# Fitting a helical minibinder to a HEPN domain

How does a binder cover a hydrophobic surface that has charges scattered through it? This site on a bacterial HEPN domain-containing protein presents a helix in which isoleucine and valine lie among glutamate, aspartate and lysine, followed by a loop bearing leucine and phenylalanine. Burying nonpolar groups is generally favorable, but stripping water from a charge is costly unless it finds a partner.

Target sequence: MKSGEILKDRGLRFYKNAVELYNREEFDLSAFNLEQASQLLLKYAIWKKLGDFEKTHEISKLLNDYKKLVKDSGKIDEIIKRYEKTIIDLEVAYIESRYLPSTFFKDQIEDMINFVQELIDIIEKK

Starting binder, 73 residues: SLAEAVREAAGGDRDAMREALEEIARVYNRHYRYRRREYDRNGGRVTPSERAQLAIAIERLAELRAAFEEFDQ

Modelled complex:
């Protein structure tokens, strides 16, 4: 069993759960699942390039580390710029899932879903 | 409260509580700066959702400040 492939499998399961939670209007739980999906899919993308497991949980750091490993870093820069608020919102979701009750709005979750879909597209295309 | 949640998560360990608050501070300050920048750039003409998110960011910073003050006592 390839240990790095587990990251992709779990990331996609978190994404599926998050969409189902979004459809039920459970936005705080959806945000948590989207944050977990984002982390795992990015760690998978890095693992595919390096064969090592990235330890950080910070999505912005994971994106910047991944950018250093790809030929088309401009595409990654575009995603970072386009989803700047979404990446920040996801990092808030990580903090609040550990410490606080959280409140997220429908439009925030929709942006998070689009962001994770971009990550899935990157992983599956390459 | 934020202070109570952090104390519970840290098991009462004062160094762990401080470290957690500093992590939260970095994230909440970045969130506030982004929301404030967008608000100012648009001259205060933002959607109801964006206005609510800025208000939440301000509230989060107030909770953070209160938590730091509580731990200093």
């Amino acid at each position: 069993m390839k240990s790095g492939e587990i990251l992709k499998d779990r990331g996609l399961r978190f994404y599926k759960n998050a969409v189902e939670l979004y459809n039920r209007e459970e936005f705080d739980l959806s945000a948590f699942n989207l944050e977990q999906a984002s982390q795992l899919l990015l760690k998978y993308a890095i693992w595919k390039k390096l064969g090592d497991f990235e330890k950080t949980h910070e999505i912005s750091k994971l994106l910047n580390d991944y950018k250093k490993l790809v030929k088309d870093s401009g595409k990654i820069d575009e995603i970072i710029k386009r989803y700047e608020k979404t990446i920040i919102d996801l990092e808030v979701a990580y903090i609040e899932s550990r410490y606080l009750p959280s409140t997220f709005f429908k439009d925030q979750i929709e942006d998070m879903i689009n962001f994770v879909q971009e990550l899935i597209d990157i992983i599956e295309k390459k | 409260s934020l202070a109570e949640a952090v104390r519970e998560a840290a098991g009462g360990d004062r160094d762990a509580m401080r470290e957690a608050l500093e992590e939260i501070a970095r994230v909440y300050n970045r969130h506030y700066r982004y929301r404030r920048r967008e608000y100012d750039r648009n001259g205060g003409r933002v959607t109801p959702s964006e206005r609510a998110q800025l208000a939440i960011a301000i509230e989060r910073l107030a909770e953070l400040r209160a938590a730091f003050e509580e731990f200093d006592q």

Binder helix 2 lies along the target helix, helix 1 meets target Tyr99, and helix 3 reaches target Phe105. All structures here are computed, and every change in binding is a prediction rather than a measurement. Each variant is made from, and compared with, the best design so far, called the incumbent.

## Helices 2 and 3 against the target helix

Tyr34Trp, in binder helix 2, is predicted to bind about as well as the starting design, which remains the incumbent. Both rings rest against target Glu84, Lys85 and Ile88. Tryptophan adds a hydrogen bond to Glu84, to no evident benefit.

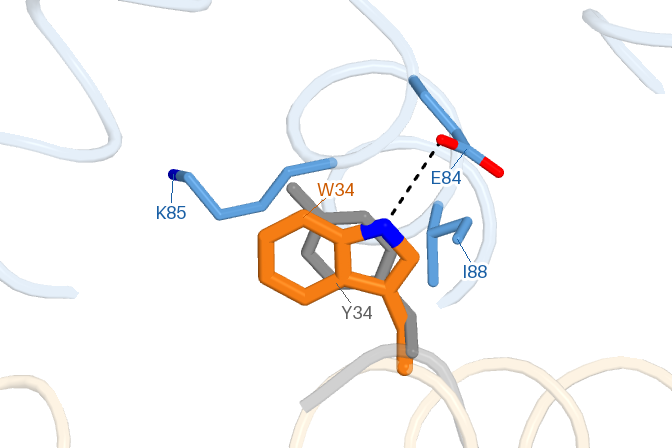
Tyr34Trp, with the old side chain in gray, the new one in orange, and target Glu84, Lys85 and Ile88 in blue. In every panel, a dashed line is a polar contact in that particular model; a bond that most other predictions lack is treated as absent in the text.

Arg60Glu, in helix 3, leaves predicted binding essentially unchanged and is not kept. A salt bridge with target Glu96 gives way to neighboring negative charges. Tolerance of this reversal suggests that the bridge contributes little.

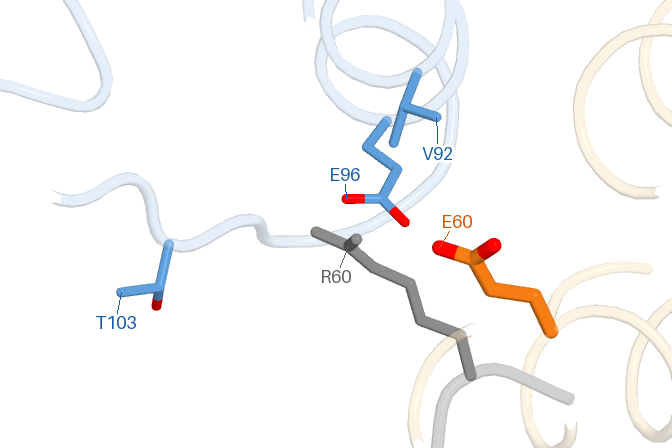
Arg60Glu beside target Val92, Glu96 and Thr103.

With Tyr34Phe, predicted binding holds level, so the incumbent stays. The ring keeps its contacts with target Glu84, Lys85 and Ile88, and binder Tyr28 now touches target Glu96. The lost hydroxyl appears dispensable.

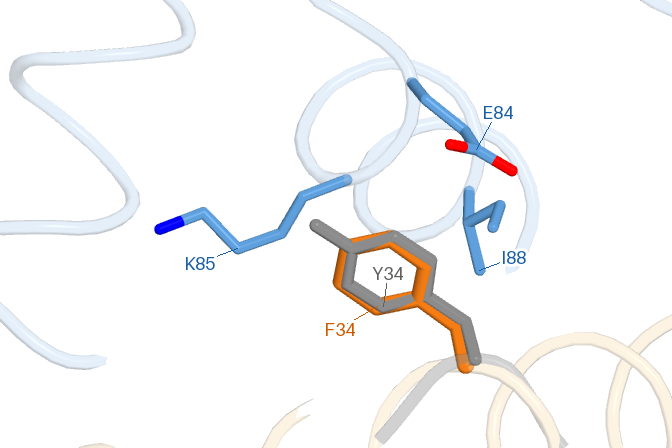
Tyr34Phe with target Glu84, Lys85 and Ile88.

Tyr34Ala is also predicted to bind comparably and is set aside. Alanine only grazes target Lys85 and Ile88 and no longer reaches Glu84. Even a ring in direct contact can apparently be expendable.

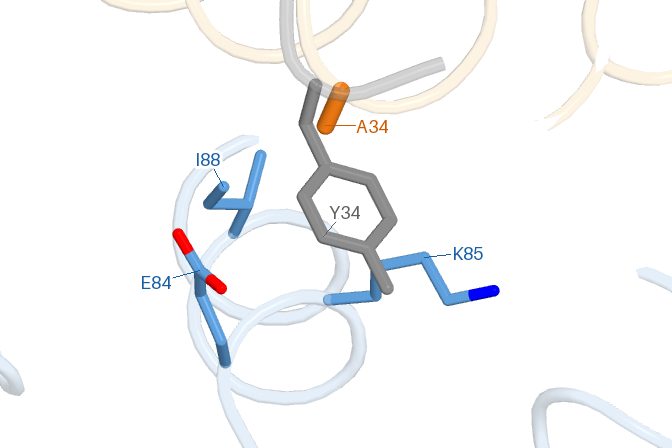
Tyr34Ala facing target Glu84, Lys85 and Ile88.

Glu23Lys, earlier in helix 2, makes no appreciable difference to predicted binding and is dropped. Glutamate hydrogen-bonds to target His57, pairs with Arg98 and lies against Ile95, whereas lysine merely brushes Ile95. Exposed polar interactions compete with water, which may explain their small net value.

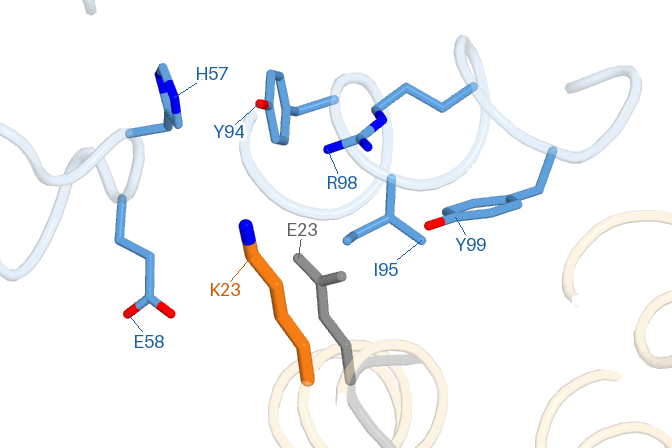
Glu23Lys among target His57, Glu58, Ile95 and Arg98.

Ile24Thr is predicted to bind much like the incumbent and does not replace it. In helix 2, isoleucine contacts target Ile95 and Tyr99, while the smaller threonine retains only Ile95. Its methyl group may preserve enough nonpolar contact.

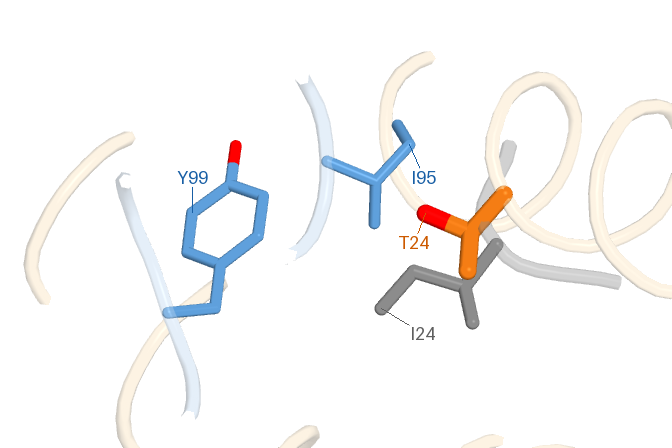
Ile24Thr next to target Ile95 and Tyr99.

For Glu23Ala, the prediction is again similar binding, and glutamate stays. Alanine makes no persistent target contact, although binder Tyr28 gains one with target Glu96. As with lysine, the links to target His57 and Arg98 seem optional.

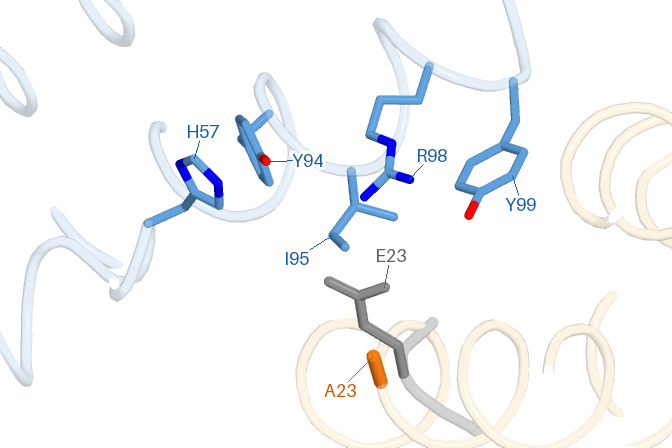
Glu23Ala near target His57, Ile95 and Arg98.

## Around target Asp89, Val92 and Glu96

His31Arg, in helix 2, is predicted to bind far better and becomes the incumbent. Arginine preserves histidine's contacts with target Ile88 and Val92 and adds a salt bridge to Asp89. It plausibly suits this mixed surface because its methylene groups cover nonpolar atoms while its charged tip reaches a carboxylate.

Other shifts may contribute. Binder Glu38 and Glu50 both pair with target Lys85, and binder Tyr28 meets target Leu100, while binder Glu23 leaves target Ile95.

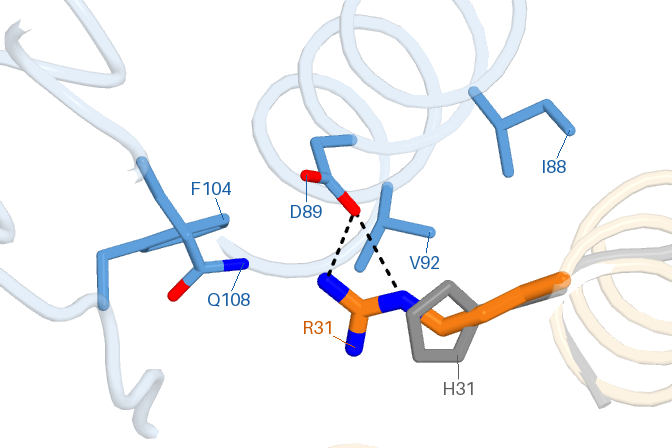
His31Arg with target Ile88, Asp89 and Val92.

Arg35Glu, a helical turn further along, is predicted to bind no better or worse than this incumbent and is not adopted. Arginine pairs with target Asp89 but sits near the positive Lys85, and glutamate reverses that arrangement, so the effects may cancel. Binder Glu38 and Glu50 also lose their bridges to Lys85, suggesting that neither is essential.

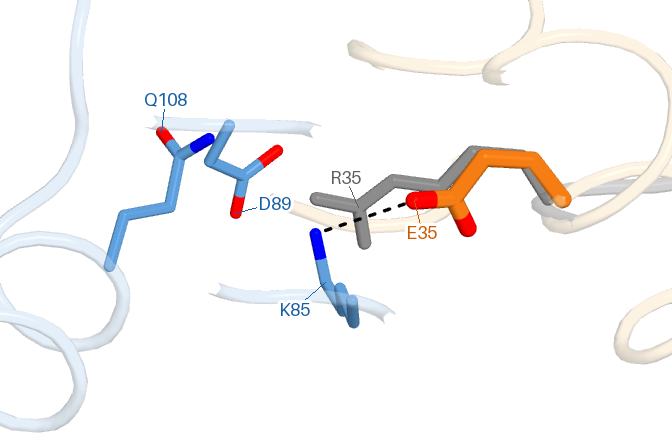
Arg35Glu beside target Lys85, Asp89 and Gln108.

Predicted binding scarcely moves with Arg60Gln, so arginine stays. Glutamine gives up the salt bridge to target Glu96, the contact with Leu100 and a hydrogen bond to the Pro101 backbone. Helix 1 also loses contact with target Tyr99. New packing, including binder Ile56 against target Phe105, may compensate.

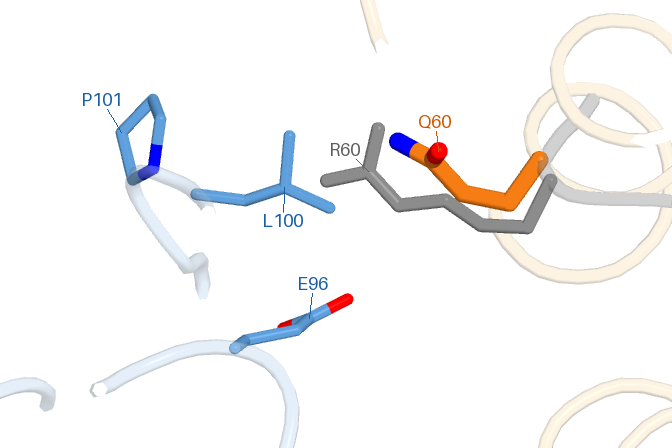
Arg60Gln with target Glu96, Leu100 and Pro101.

Tyr28Leu, in helix 2, is predicted to bind better and joins His31Arg in the incumbent. Tyrosine touches target Val92 and Leu100 and hydrogen-bonds to Glu96, whereas leucine just skims Leu100. Meanwhile, binder Arg31 switches its salt bridge from target Asp89 to Glu96, binder Glu23 regains target Ile95, and binder Glu38 releases target Lys85. One interpretation is that removing the bulky phenol frees Glu96 for a better partner.

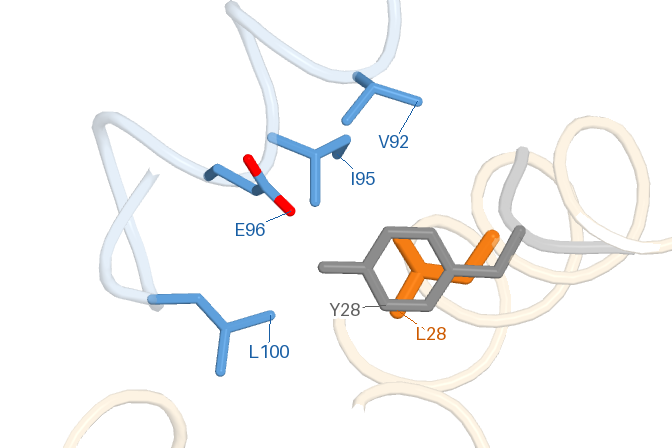
Tyr28Leu among target Val92, Ile95, Glu96 and Leu100.

## The two ends of the target helix

Tyr34Phe, retested in this background, is predicted to bind equally well and is not carried forward. Either ring lies against target Glu84, Lys85 and Ile88, and binder Glu38 recovers its bridge to Lys85. The hydroxyl again seems unnecessary.

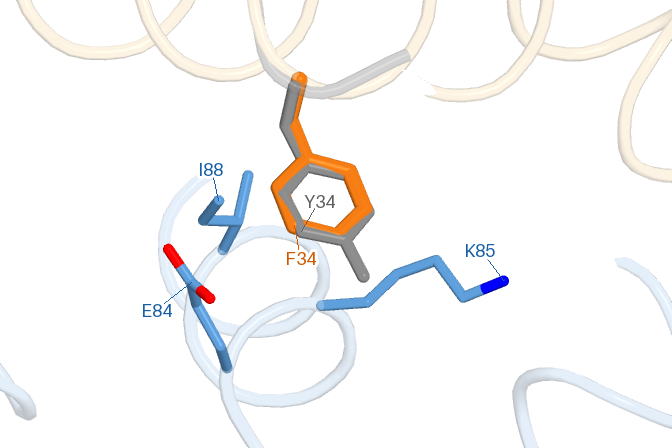
Tyr34Phe alongside target Glu84, Lys85 and Ile88.

Ala20Gln, in helix 2, brings no clear change in predicted binding, and alanine stays. A glancing contact with target Tyr99 becomes a hydrogen bond. The cost of immobilizing a flexible side chain may offset that gain.

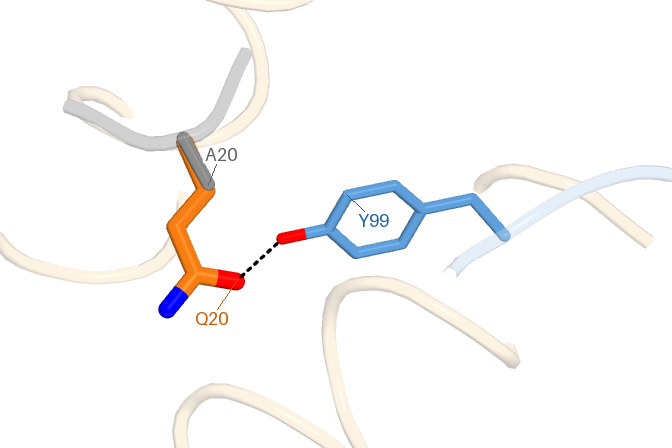
Ala20Gln next to target Tyr99.

Glu23Arg is predicted to bind on a par with the incumbent, which stands. Arginine escapes the like charge of target Glu58 but loses His57 and Ile95, making only faint contact with Tyr99. Together with the lysine and alanine variants, this points to a permissive position.

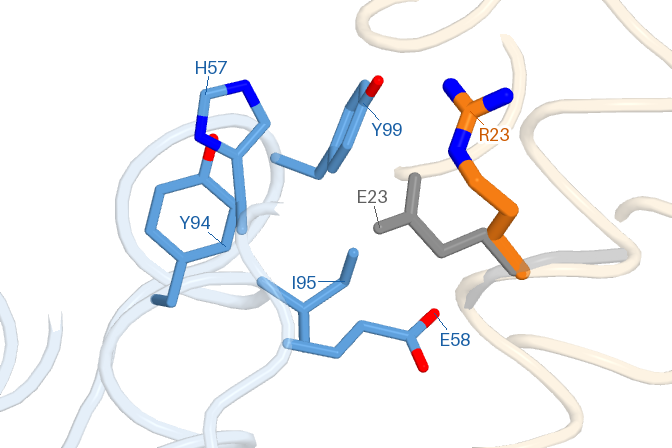
Glu23Arg among target His57, Glu58, Ile95 and Tyr99.

Ile24Glu is predicted to bind far worse and is rejected. The variant cannot be placed reliably on the target, so its contacts are unknown. Isoleucine sits against target Ile95 and Tyr99, where a carboxylate would probably shed water without finding a countercharge. The tolerated threonine, being neutral, would largely avoid that cost.

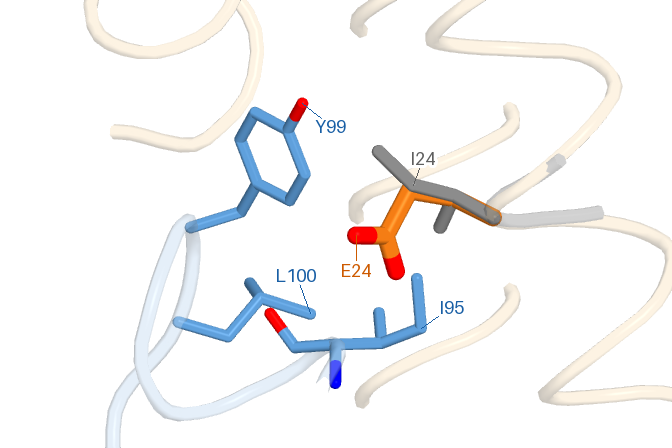
Ile24Glu, superimposed on the incumbent's pose, with target Ile95, Tyr99 and Leu100.

Arg37Lys, late in helix 2, leaves predicted binding about where it was and is not retained. Lysine keeps the charge but loses the salt bridge to target Glu84. That peripheral pair may be worth little, or the renewed bridge from binder Glu38 to target Lys85 may compensate.

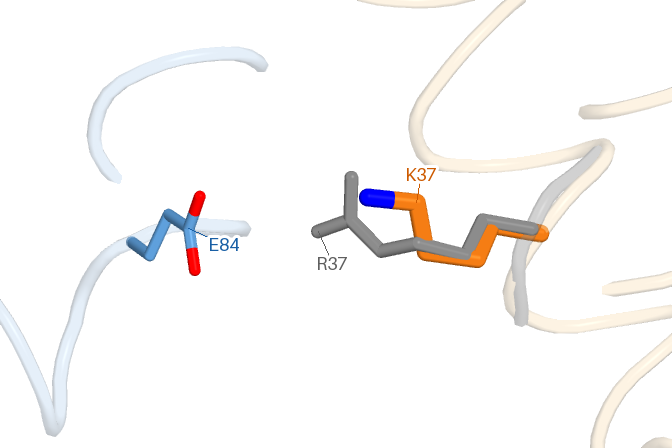
Arg37Lys near target Glu84.

## Helix 3 and the target loop

Arg60Tyr is predicted to bind similarly, leaving the incumbent in place. Tyrosine keeps the contact with target Leu100 and the hydrogen bond to the Pro101 backbone, and it rests against Glu96 without a salt bridge. Like glutamate and glutamine, it suggests that positive charge is unnecessary here.

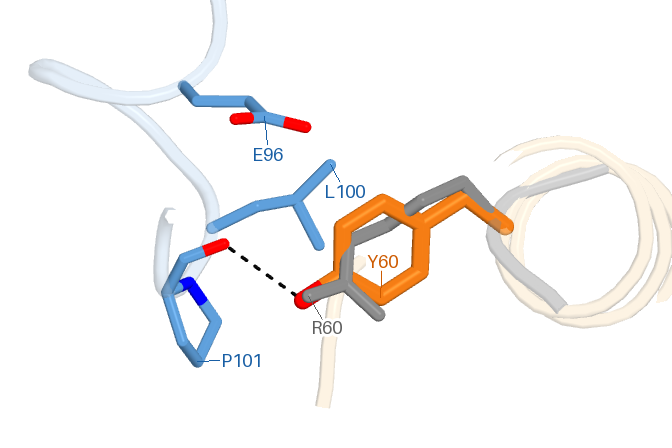
Arg60Tyr beside target Glu96, Leu100 and Pro101.

With Ala52Asn, in helix 3, the design is predicted to bind worse, so alanine is kept. Both side chains touch target Phe105, and the contacts alone do not explain the loss. A larger, polar amide may fit against the ring less comfortably than a methyl group.

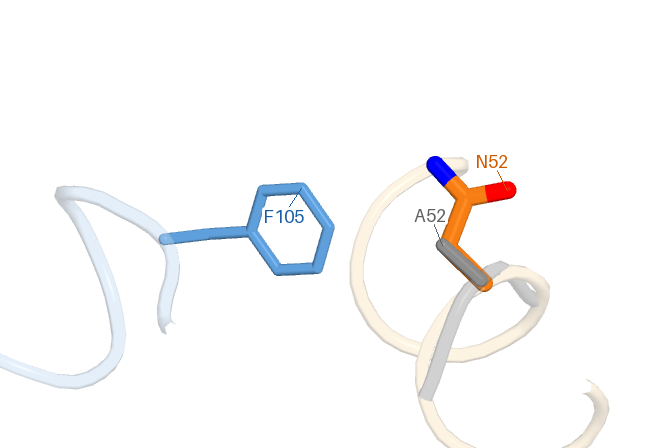
Ala52Asn facing target Phe105.

## The interface as a whole

The best design is His31Arg + Tyr28Leu. It is predicted to bind far better than the start, with a confidently modelled interface.

Its sequence: SLAEAVREAAGGDRDAMREALEEIARVLNRRYRYRRREYDRNGGRVTPSERAQLAIAIERLAELRAAFEEFDQ

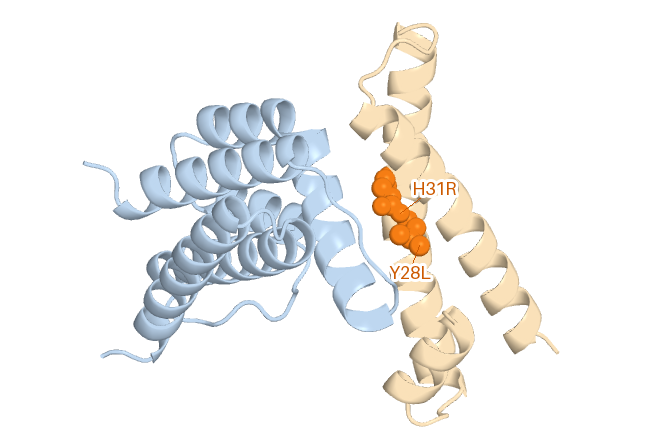
The final complex, with the target in pale blue, the binder in pale orange, and the His31Arg + Tyr28Leu side chains as orange spheres.

The predictions favor arginine at binder position 31, covering target Ile88 and Val92 while reaching an acidic neighbor. With that arginine present, they prefer leucine to tyrosine at binder position 28. Binder position 24 suits an uncharged side chain against target Ile95 and Tyr99, and position 52 suits a small nonpolar one against target Phe105. Glutamate at 24 and asparagine at 52 are the substitutions to avoid.

Binder Val27, Arg30 and Gln53 also line the modelled interface, but their preferences are untested. Binder positions 20, 23, 34, 35, 37 and 60 tolerate every replacement tried, and extra hydrogen bonds at 20 and 34 bring no predicted gain. Overall, the predictions favor keeping the target's hydrophobic patches covered and placing a charge among them only where it can reach a partner.